Biochemist: The target is human FAM13B, with this sequence: IPLDELQQGGHPDNEVPFIVRHVVDYIEEHGGLEQQGLFQVNGNAETVEWLRQRYDSGEEVDLVKEADVPSAISLLRFFLQELPEPVIPGSLHIHLMQLSQDYNNEDEFGRKLRFLLQQLPPVNYSLLKFLCRFLANVASHHEEIWSANSLAAVFGPDVFHIYTDVEDMKEQEIVSRIMAGLLENYYEFF

The starting binder is an antibody Fv: VH: QVQLVESGGGVVQPGRSLRLSCTASGFTFSSYGMHWVRQAPAKGLEWVATIWYDGSNKQYADSVKGRFTFSRDNSQDTLYLQLNSLRPEDTAVYYCARDQYEDWFSPYYFDYWGQGTMVTVSS VL: AIRMTQSPSSFSASTGDRVTITCRASQGISSYVAWYQQKSGKAPKFLIYAASTLQSGVPSRFSGSGSGTDFTLTINSLQSEDFATYYCQQYYSYPFTFGQGTRVEIT

Predicted complex (target, then binder):
């Protein structure tokens, strides 16, 4: 379901889908930021699918009673993966890959990245901003375990819909560099 | 010598349409992002629209979104701005302007400008 | 939208004078400011980007400074060709807005 269709219950242009906010709030409230294996354990697939169907139907979901942190993380990741278009649309990917030409010029890299973020649809921008704030918060709680780089490697593919095979390693490295930059310099970009 | 020449302005009634053109010379047109900026009589400048070097991406000011359409023809080194559903507040000199940078990057500041074409919308 | 407020709105000056024009943003915009010169009946001419970086070909008597919310354009020795209206412009965030202009007139 397209992002703009999912936001009908809130402020349409500058709020994130309810499922995303609800799941992230749950993770932050229930010790998720303190878990050292946070993104390395998958939630139960049947539980995650059942929860997803209830959010889609508009049913009230009590994550405290019905989920755990791995299931909430899995639900968040599946939401990002299942979007018809990635949070960062394919139309921007070629230019985002070209940022690698500016790796040795931090100012130019940042200016061009900021420009590309401004081309996002408002709903995509709001979701990316919310996600990056959450992930930056995770990194600040566990700097020795969860760096911006490691979180970028986990969530970068979901945000871009660019998933590893041997021939795509260069693209995944660039995606990870971009995502890590967004997390490390959150307030410069958002 | 970079040159940008706008044309197509005129006097029209509210609700009507005009099509503005901007012809470029003196640079590799297909390598540059381009913009329209307007200036109402005795007023300041207002950014209107941006188009990427290849026409694949476009952005519009909220005041014109849904009414104006920006396009380019890289084989003729020409920009077009279709002005639909014109309103009195669209009365302005319309400038086309070039990015400083080649390719897709546009920092939204403009290193070369045309001389402008006047659009007057009045009943 | 980010408002860019210039001061003064106009003033008179003589050749050789040092002229300072200020531009204030309604919120922090880092150094994402450009400056333009516009002579009567003509298109704007680009002068400065990134608050302080002169475009190639712009005379060194022009300089820019500032970061955050307060920015200045300075002409250190005004020349006869410098009598014009000057605009600042933010390119920090959409919609990209200009100041209302400062007109520099000959005494």
């Amino acid at each position: 379901i397209p992002l703009d269709e999912l936001q009908q219950g809130g402020h349409p242009d500058n709020e994130v889908p309810f499922i995303v906010r609800h799941v992230v709030d749950y993770i932050e409230e229930h010790g998720g930021l303190e878990q050292q294996g946070l993104f390395q354990v998958n939630g139960n697939a049947e539980t995650v699918e059942w929860l997803r169907q209830r959010y889609d139907s508009g049913e009230e979901v009590d994550l405290v009673k019905e989920a755990d942190v791995p299931s909430a993380i899995s639900l968040l990741r599946f939401f990002l993966q299942e979007l018809p278009e990635p949070v960062i649309p394919g139309s921007l990917h070629i230019h985002l890959m070209q940022l690698s030409q500016d790796y040795n010029n931090e100012d130019e890299f940042g200016r061009k990245l900021r420009f590309l973020l401004q081309q996002l649809p408002p709903v995509n921008y709001s979701l990316l901003k919310f996600l990056c704030r959450f992930l930056a918060n995770v990194a600040s709680h566990h700097e020795e375990i969860w760096s911006a780089n490691s979180l970028a490697a986990v969530f970068g593919p979901d945000v871009f819909h660019i998933y590893t095979d041997v021939e795509d390693m260069k693209e995944q490295e660039i995606v990870s560099r971009i995502m890590a930059g967004l997390l490390e310099n959150y307030y410069e970009f958002f | 010598q970079v040159q940008l020449v706008e044309s197509g302005g005129g006097v029209v009634q509210p609700g009507r349409s005009l099509r503005l053109s901007c012809t470029a010379s003196g640079f590799t047109f297909s390598s540059y992002g381009m913009h329209w900026v307007r200036q109402a009589p005795a007023k300041g400048l207002e950014w209107v629209a941006t188009i990427w070097y290849d026409g694949s991406n476009k952005q519009y000011a909220d005041s014109v979104k849904g009414r104006f359409t920006f396009s380019r023809d890289n084989s003729q080194d020409t920009l077009y701005l279709q002005l639909n559903s014109l309103r009195p507040e669209d009365t302005a000199v319309y400038y086309c302007a070039r990015d400083q940078y080649e390719d897709w990057f546009s920092p939204y500041y403009f290193d070369y400008w045309g001389q402008g074409t006047m659009v007057t919308v009045s009943s | 939208a980010i408002r860019m407020t210039q001061s003064p709105s106009s003033f008179s000056a003589s050749t050789g004078d040092r002229v300072t024009i200020t531009c204030r943003a309604s919120q922090g915009i880092s150094s994402y400011v450009a400056w333009y010169q516009q002579k009567s009946g003509k298109a704007p001419k680009f002068l400065i980007y990134a608050a302080s970086t002169l475009q190639s070909g712009v005379p060194s008597r022009f300089s820019g400074s500032g970061s955050g919310t307060d920015f200045t354009l300075t002409i250190n020795s005004l020349q006869s060709e410098d009598f014009a209206t000057y605009y600042c412009q933010q390119y920090y965030s959409y919609p990209f807005t200009f100041g209302q202009g400062t007109r520099v007139e000959i005494t």

Which site are we looking at?

Structural biologist: A helical surface where the target's hydrophobic Leu99, Phe115 and Leu116 lie among polar and charged residues, including His95, Glu108, Arg111, Lys112, Arg114 and Gln119. Numbering runs sequentially along each chain, not by an antibody scheme. Every structure, gain, loss and tie here is computed rather than measured.

Biochemist: Were the binder to carry VH W104F + VL F96L, how would it fare?

Structural biologist: Likely as poorly as the start, which remains the running best. These substitutions shrink aromatic residues in CDR-H3 and CDR-L3, but neither design is placed reliably on the target, so there are no contacts to compare.

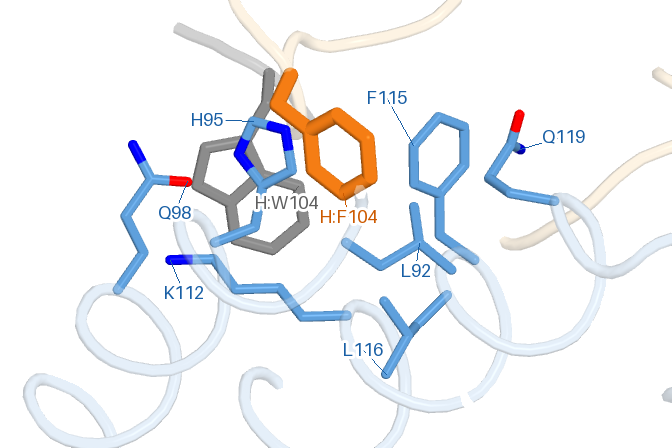
VH W104F near target His95, Phe115 and Leu116, with the old side chain gray, the new one orange and target residues blue. In every panel, a dashed line is a polar contact in that particular model; the text goes by what most predictions agree on, which may be fewer bonds.

Biochemist: Explain what VH Y109G + VH Y112V + VL F96L does to binding.

Structural biologist: It greatly enhances predicted binding and becomes the running best. A definite pose emerges, with VL Leu96 against target Phe115, while the two trimmed CDR-H3 positions make no lasting target contact. Leucine may fit beside that ring better than phenylalanine, though it was not enough alongside VH W104F.

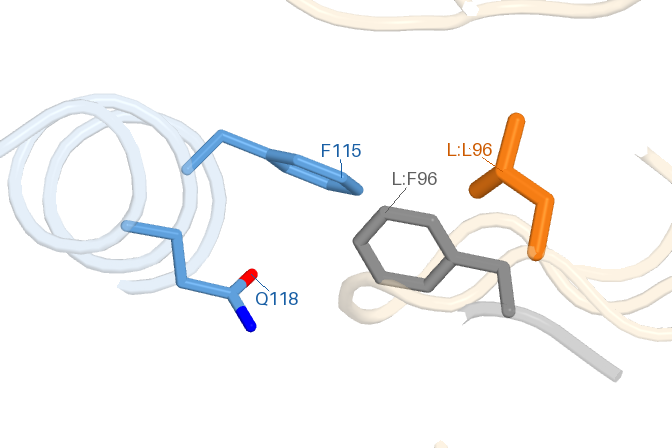
VL F96L with target Phe115 and Gln118.

Biochemist: Does binding get worse or better with VH N57Y + G109Y + V112Y?

Structural biologist: Far worse, most likely. VH Asn57 in CDR-H2 rests against target Gln119, whereas the variant has no dependable pose. Tyrosine may be too bulky there, but the two restored CDR-H3 tyrosines complicate that inference.

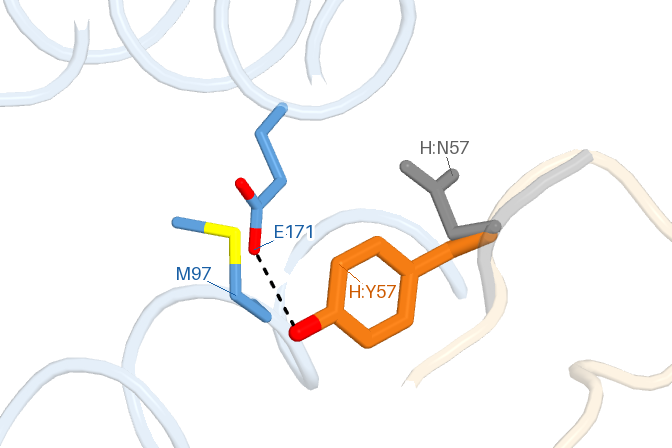
VH N57Y with target Met97 and Glu171, the old binder overlaid on the new pose.

Biochemist: Does VH N57T + G109Y + V112Y improve binding?

Structural biologist: No, predicted binding is far worse. VH Thr57 still meets target Gln119, but VH Trp52 loses target Leu116, and VH Trp104 replaces VH Phe105 against target His95 and Leu116. Both replacements at VH 57 remove an amide suited to pairing with glutamine, although neither is tested alone.

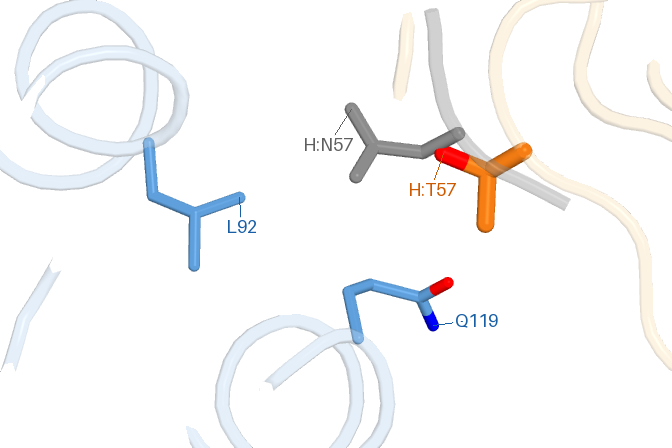
VH N57T with target Leu92 and Gln119.

Biochemist: How would VH W52H + K58S + P107M fare against the running best?

Structural biologist: Likely far worse. In CDR-H2, VH Trp52 spans target Leu92, His95, Leu116 and Gln119, while histidine reaches only Gln119. VH Ser58 loses lysine's glancing contact with that glutamine. In CDR-H3, VH Met107 keeps the backbone hydrogen bond to target Arg111 but loses proline's packing against target Phe115. New polar contacts, including a salt bridge from VH Asp103 to target Lys112, apparently cannot replace the lost packing.

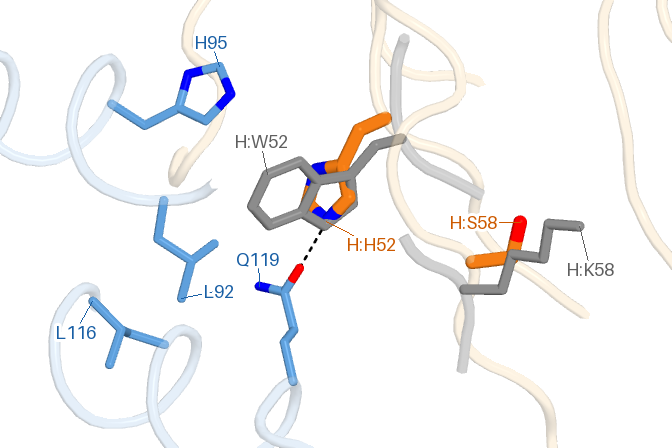
VH W52H + K58S with target Leu92, His95, Leu116 and Gln119.

Biochemist: What does VH G33A + G109Y + V112Y do?

Structural biologist: It slightly enhances predicted binding, giving a new running best. Neither VH 33 in CDR-H1 nor the other two positions holds a target contact, before or after. Elsewhere, VH Trp104 gains target His95, Leu99 and Leu116, while VH Tyr53 and Phe105 leave that histidine, so the benefit may be indirect. The restored tyrosines are evidently tolerable, which points toward VH 57 in the earlier losses.

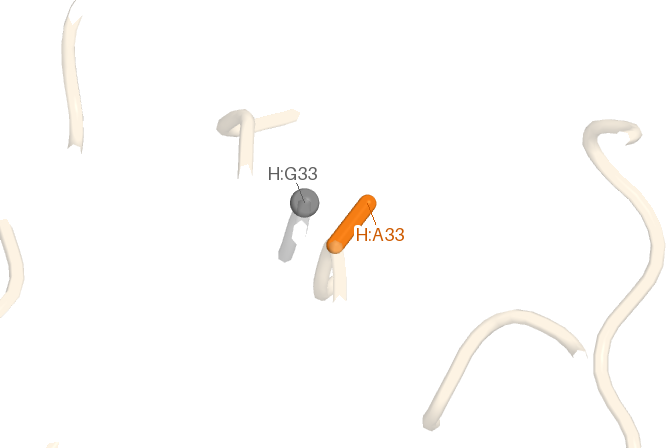
VH G33A, with no target residue close enough to draw.

Biochemist: Is VH A33G + S106A worse or better?

Structural biologist: Most likely neither, so the running best stands. Both VH 33 and VH 106, in CDR-H3, lack persistent target contacts in either design, consistent with little cost for removing a methyl and a hydroxyl.

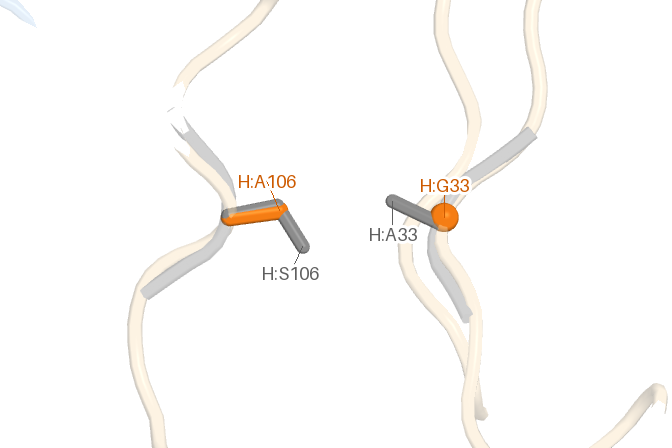
VH A33G + S106A, with no target residue near enough to show.

Biochemist: Does VH A33G + F105I improve binding?

Structural biologist: No, it is predicted to bind worse. VH Phe105 in CDR-H3 lies against target Lys112, Phe115 and Leu116. Isoleucine keeps Lys112 but shifts to target His95, Gln98 and Leu99, while VH Trp104 loses much of its packing. Since VH A33G also appears in the preceding neutral variant, exchanging a flat ring for a branched chain is the likelier cause.

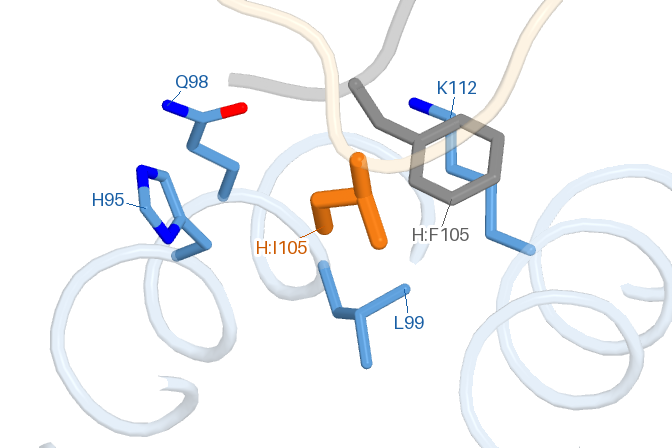
VH F105I with target His95, Gln98, Leu99 and Lys112, the old binder overlaid on the new pose.

Biochemist: Were the binder to carry VH A33G + S106N, how would it compare?

Structural biologist: Likely slightly better, and it becomes the running best. Neither position engages the target steadily before or after, so the contacts do not explain the gain.

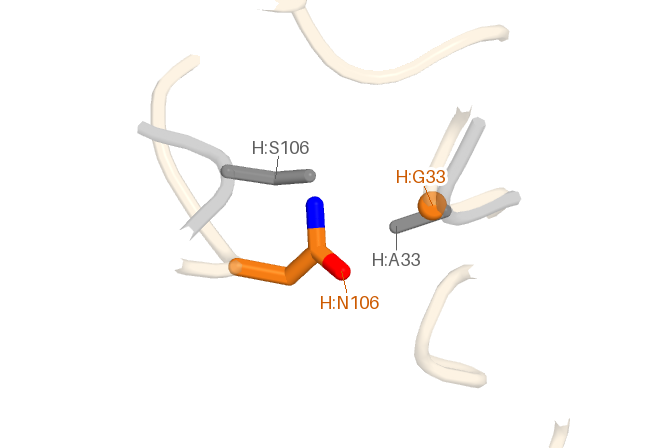
VH A33G + S106N, with no target residue within drawing range.

Biochemist: Explain what VH E102P + N106S does.

Structural biologist: It leaves predicted binding about unchanged and is not kept. Both CDR-H3 positions remain without stable target contacts. VH Trp104 loses target Leu116 but gains a hydrogen bond to target Gln101, one of several shifts that may cancel out.

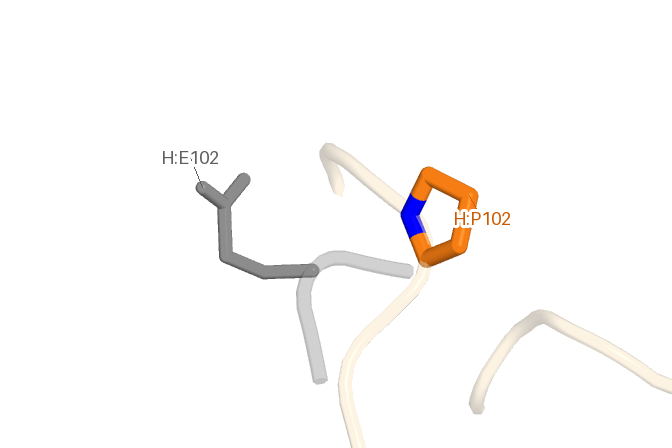
VH E102P, with no target residue close enough to draw.

Biochemist: Does binding get worse or better with VH F105Q + VL Y92D?

Structural biologist: Far worse, most likely, and the pose becomes uncertain. Glutamine removes the VH ring lying against target Phe115 and Leu116. In CDR-L3, VL Tyr92 both packs against and hydrogen-bonds to target Arg114; aspartate offers a complementary charge but much less surface. Either loss could be responsible.

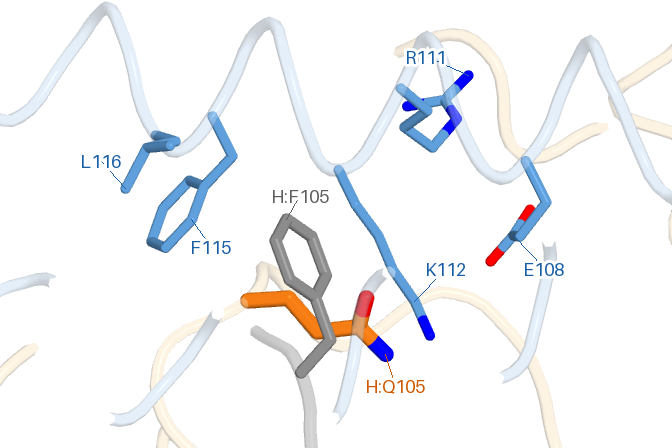
VH F105Q with target Lys112, Phe115 and Leu116.

Biochemist: Does VH N106S + VL S31N improve binding?

Structural biologist: No, the prediction is roughly neutral, and the running best stays. Neither VH 106 nor VL 31, in CDR-L1, has a consistent target partner in either design. VH Tyr108 gains packing against target Glu108, perhaps offsetting losses such as the hydrogen bond from VL Ser30 to target Asp107.

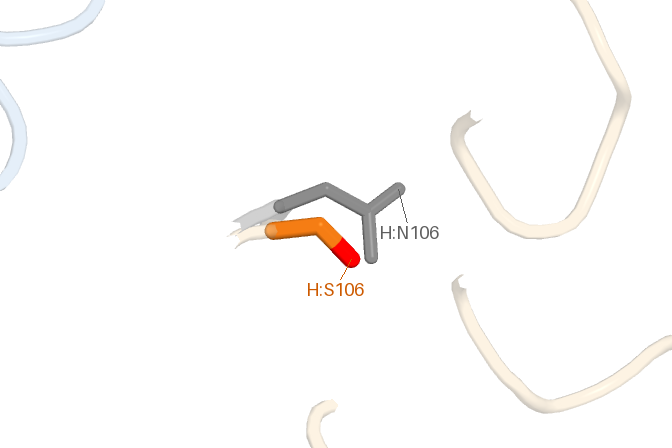
VH N106S, with no target residue near enough to show.

Biochemist: How would VH F105M + N106S fare?

Structural biologist: Likely worse than the running best. VH Met105 reaches the same target residues as phenylalanine, and VH Ser106 now grazes target Arg111, but VL Tyr91 loses its packing and backbone hydrogen bond to that arginine. Together with the isoleucine and glutamine variants, this suggests that VH 105 needs a rigid ring as well as hydrophobicity.

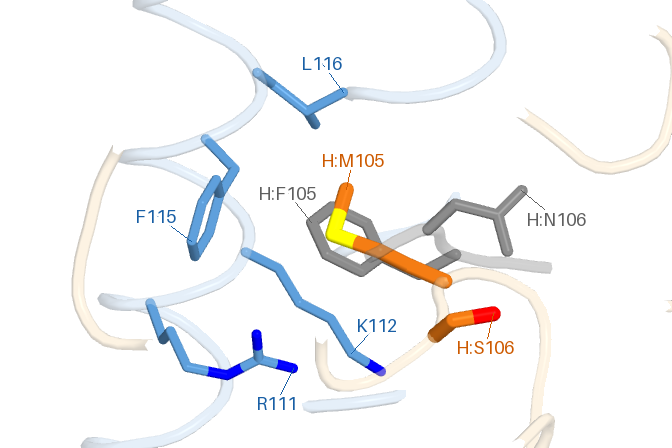
VH F105M + N106S with target Arg111, Lys112, Phe115 and Leu116.

Biochemist: What does VH D103N + N106S do to binding?

Structural biologist: It greatly impairs predicted binding. Neither CDR-H3 position contacts the target steadily before or after, yet VH Trp104 loses target Leu116 and VL Tyr91 loses its packing against target Arg111. VH N106S also occurs in neutral variants, so suspicion falls on VH D103N. Aspartate's charge might shape the loop or complement the basic target surface, but the contacts cannot settle that.

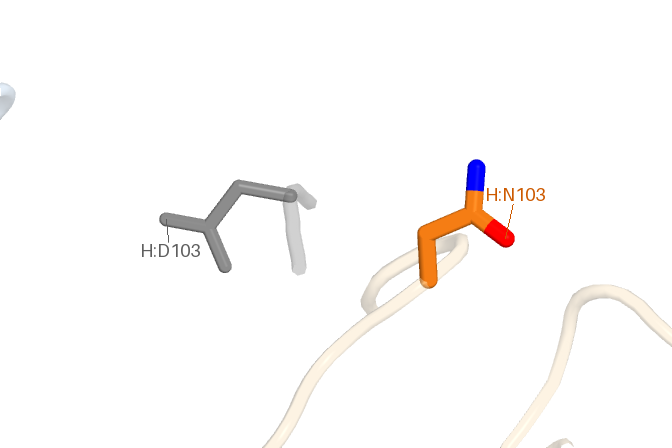
VH D103N, the old binder overlaid on the new pose, with no target residue close enough to draw.

Biochemist: Which design is best overall?

Structural biologist: The one carrying VH S106N + VL F96L, predicted to bind far better than the start, with a well-defined interface. Its sequence is: VH: QVQLVESGGGVVQPGRSLRLSCTASGFTFSSYGMHWVRQAPAKGLEWVATIWYDGSNKQYADSVKGRFTFSRDNSQDTLYLQLNSLRPEDTAVYYCARDQYEDWFNPYYFDYWGQGTMVTVSS VL: AIRMTQSPSSFSASTGDRVTITCRASQGISSYVAWYQQKSGKAPKFLIYAASTLQSGVPSRFSGSGSGTDFTLTINSLQSEDFATYYCQQYYSYPLTFGQGTRVEIT

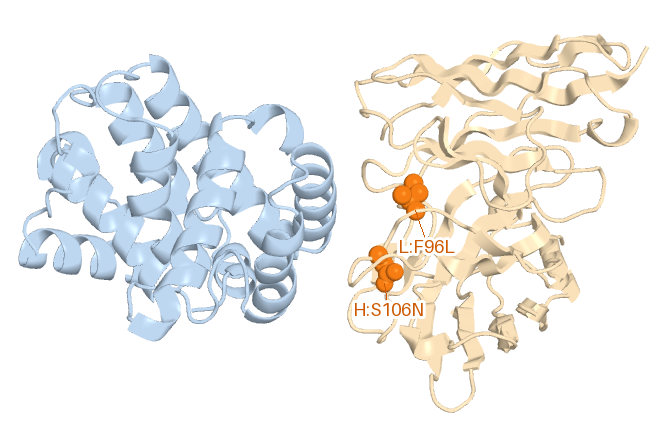
The whole final complex, with the target pale blue, the binder pale orange and the side chains changed by VH S106N + VL F96L as orange spheres.

Biochemist: So what does this target want from a binder?

Structural biologist: The predictions favor broad aromatic side chains, VH Trp52, Trp104 and Phe105, over the patch formed by target His95, Leu99, Phe115 and Leu116. Compact hydrophobic VL Leu96 and VH Pro107 join VL Tyr94 around target Phe115. Along the charged edge they favor tyrosines that both pack and hydrogen-bond: VH Tyr108 and VL Tyr32 and Tyr91 around target Glu108 and Arg111, and VL Tyr92 at target Arg114. They also favor the VH Asn57 amide beside target Gln119, and an acid at VH 103 despite its lack of steady contact. VH 106 accepts serine, alanine or asparagine.

The predictions argue against shrinking the central aromatics, making VH 105 aliphatic or polar, replacing VH Asn57 or neutralizing VH Asp103, though each warning is inferred from substitutions made in combination.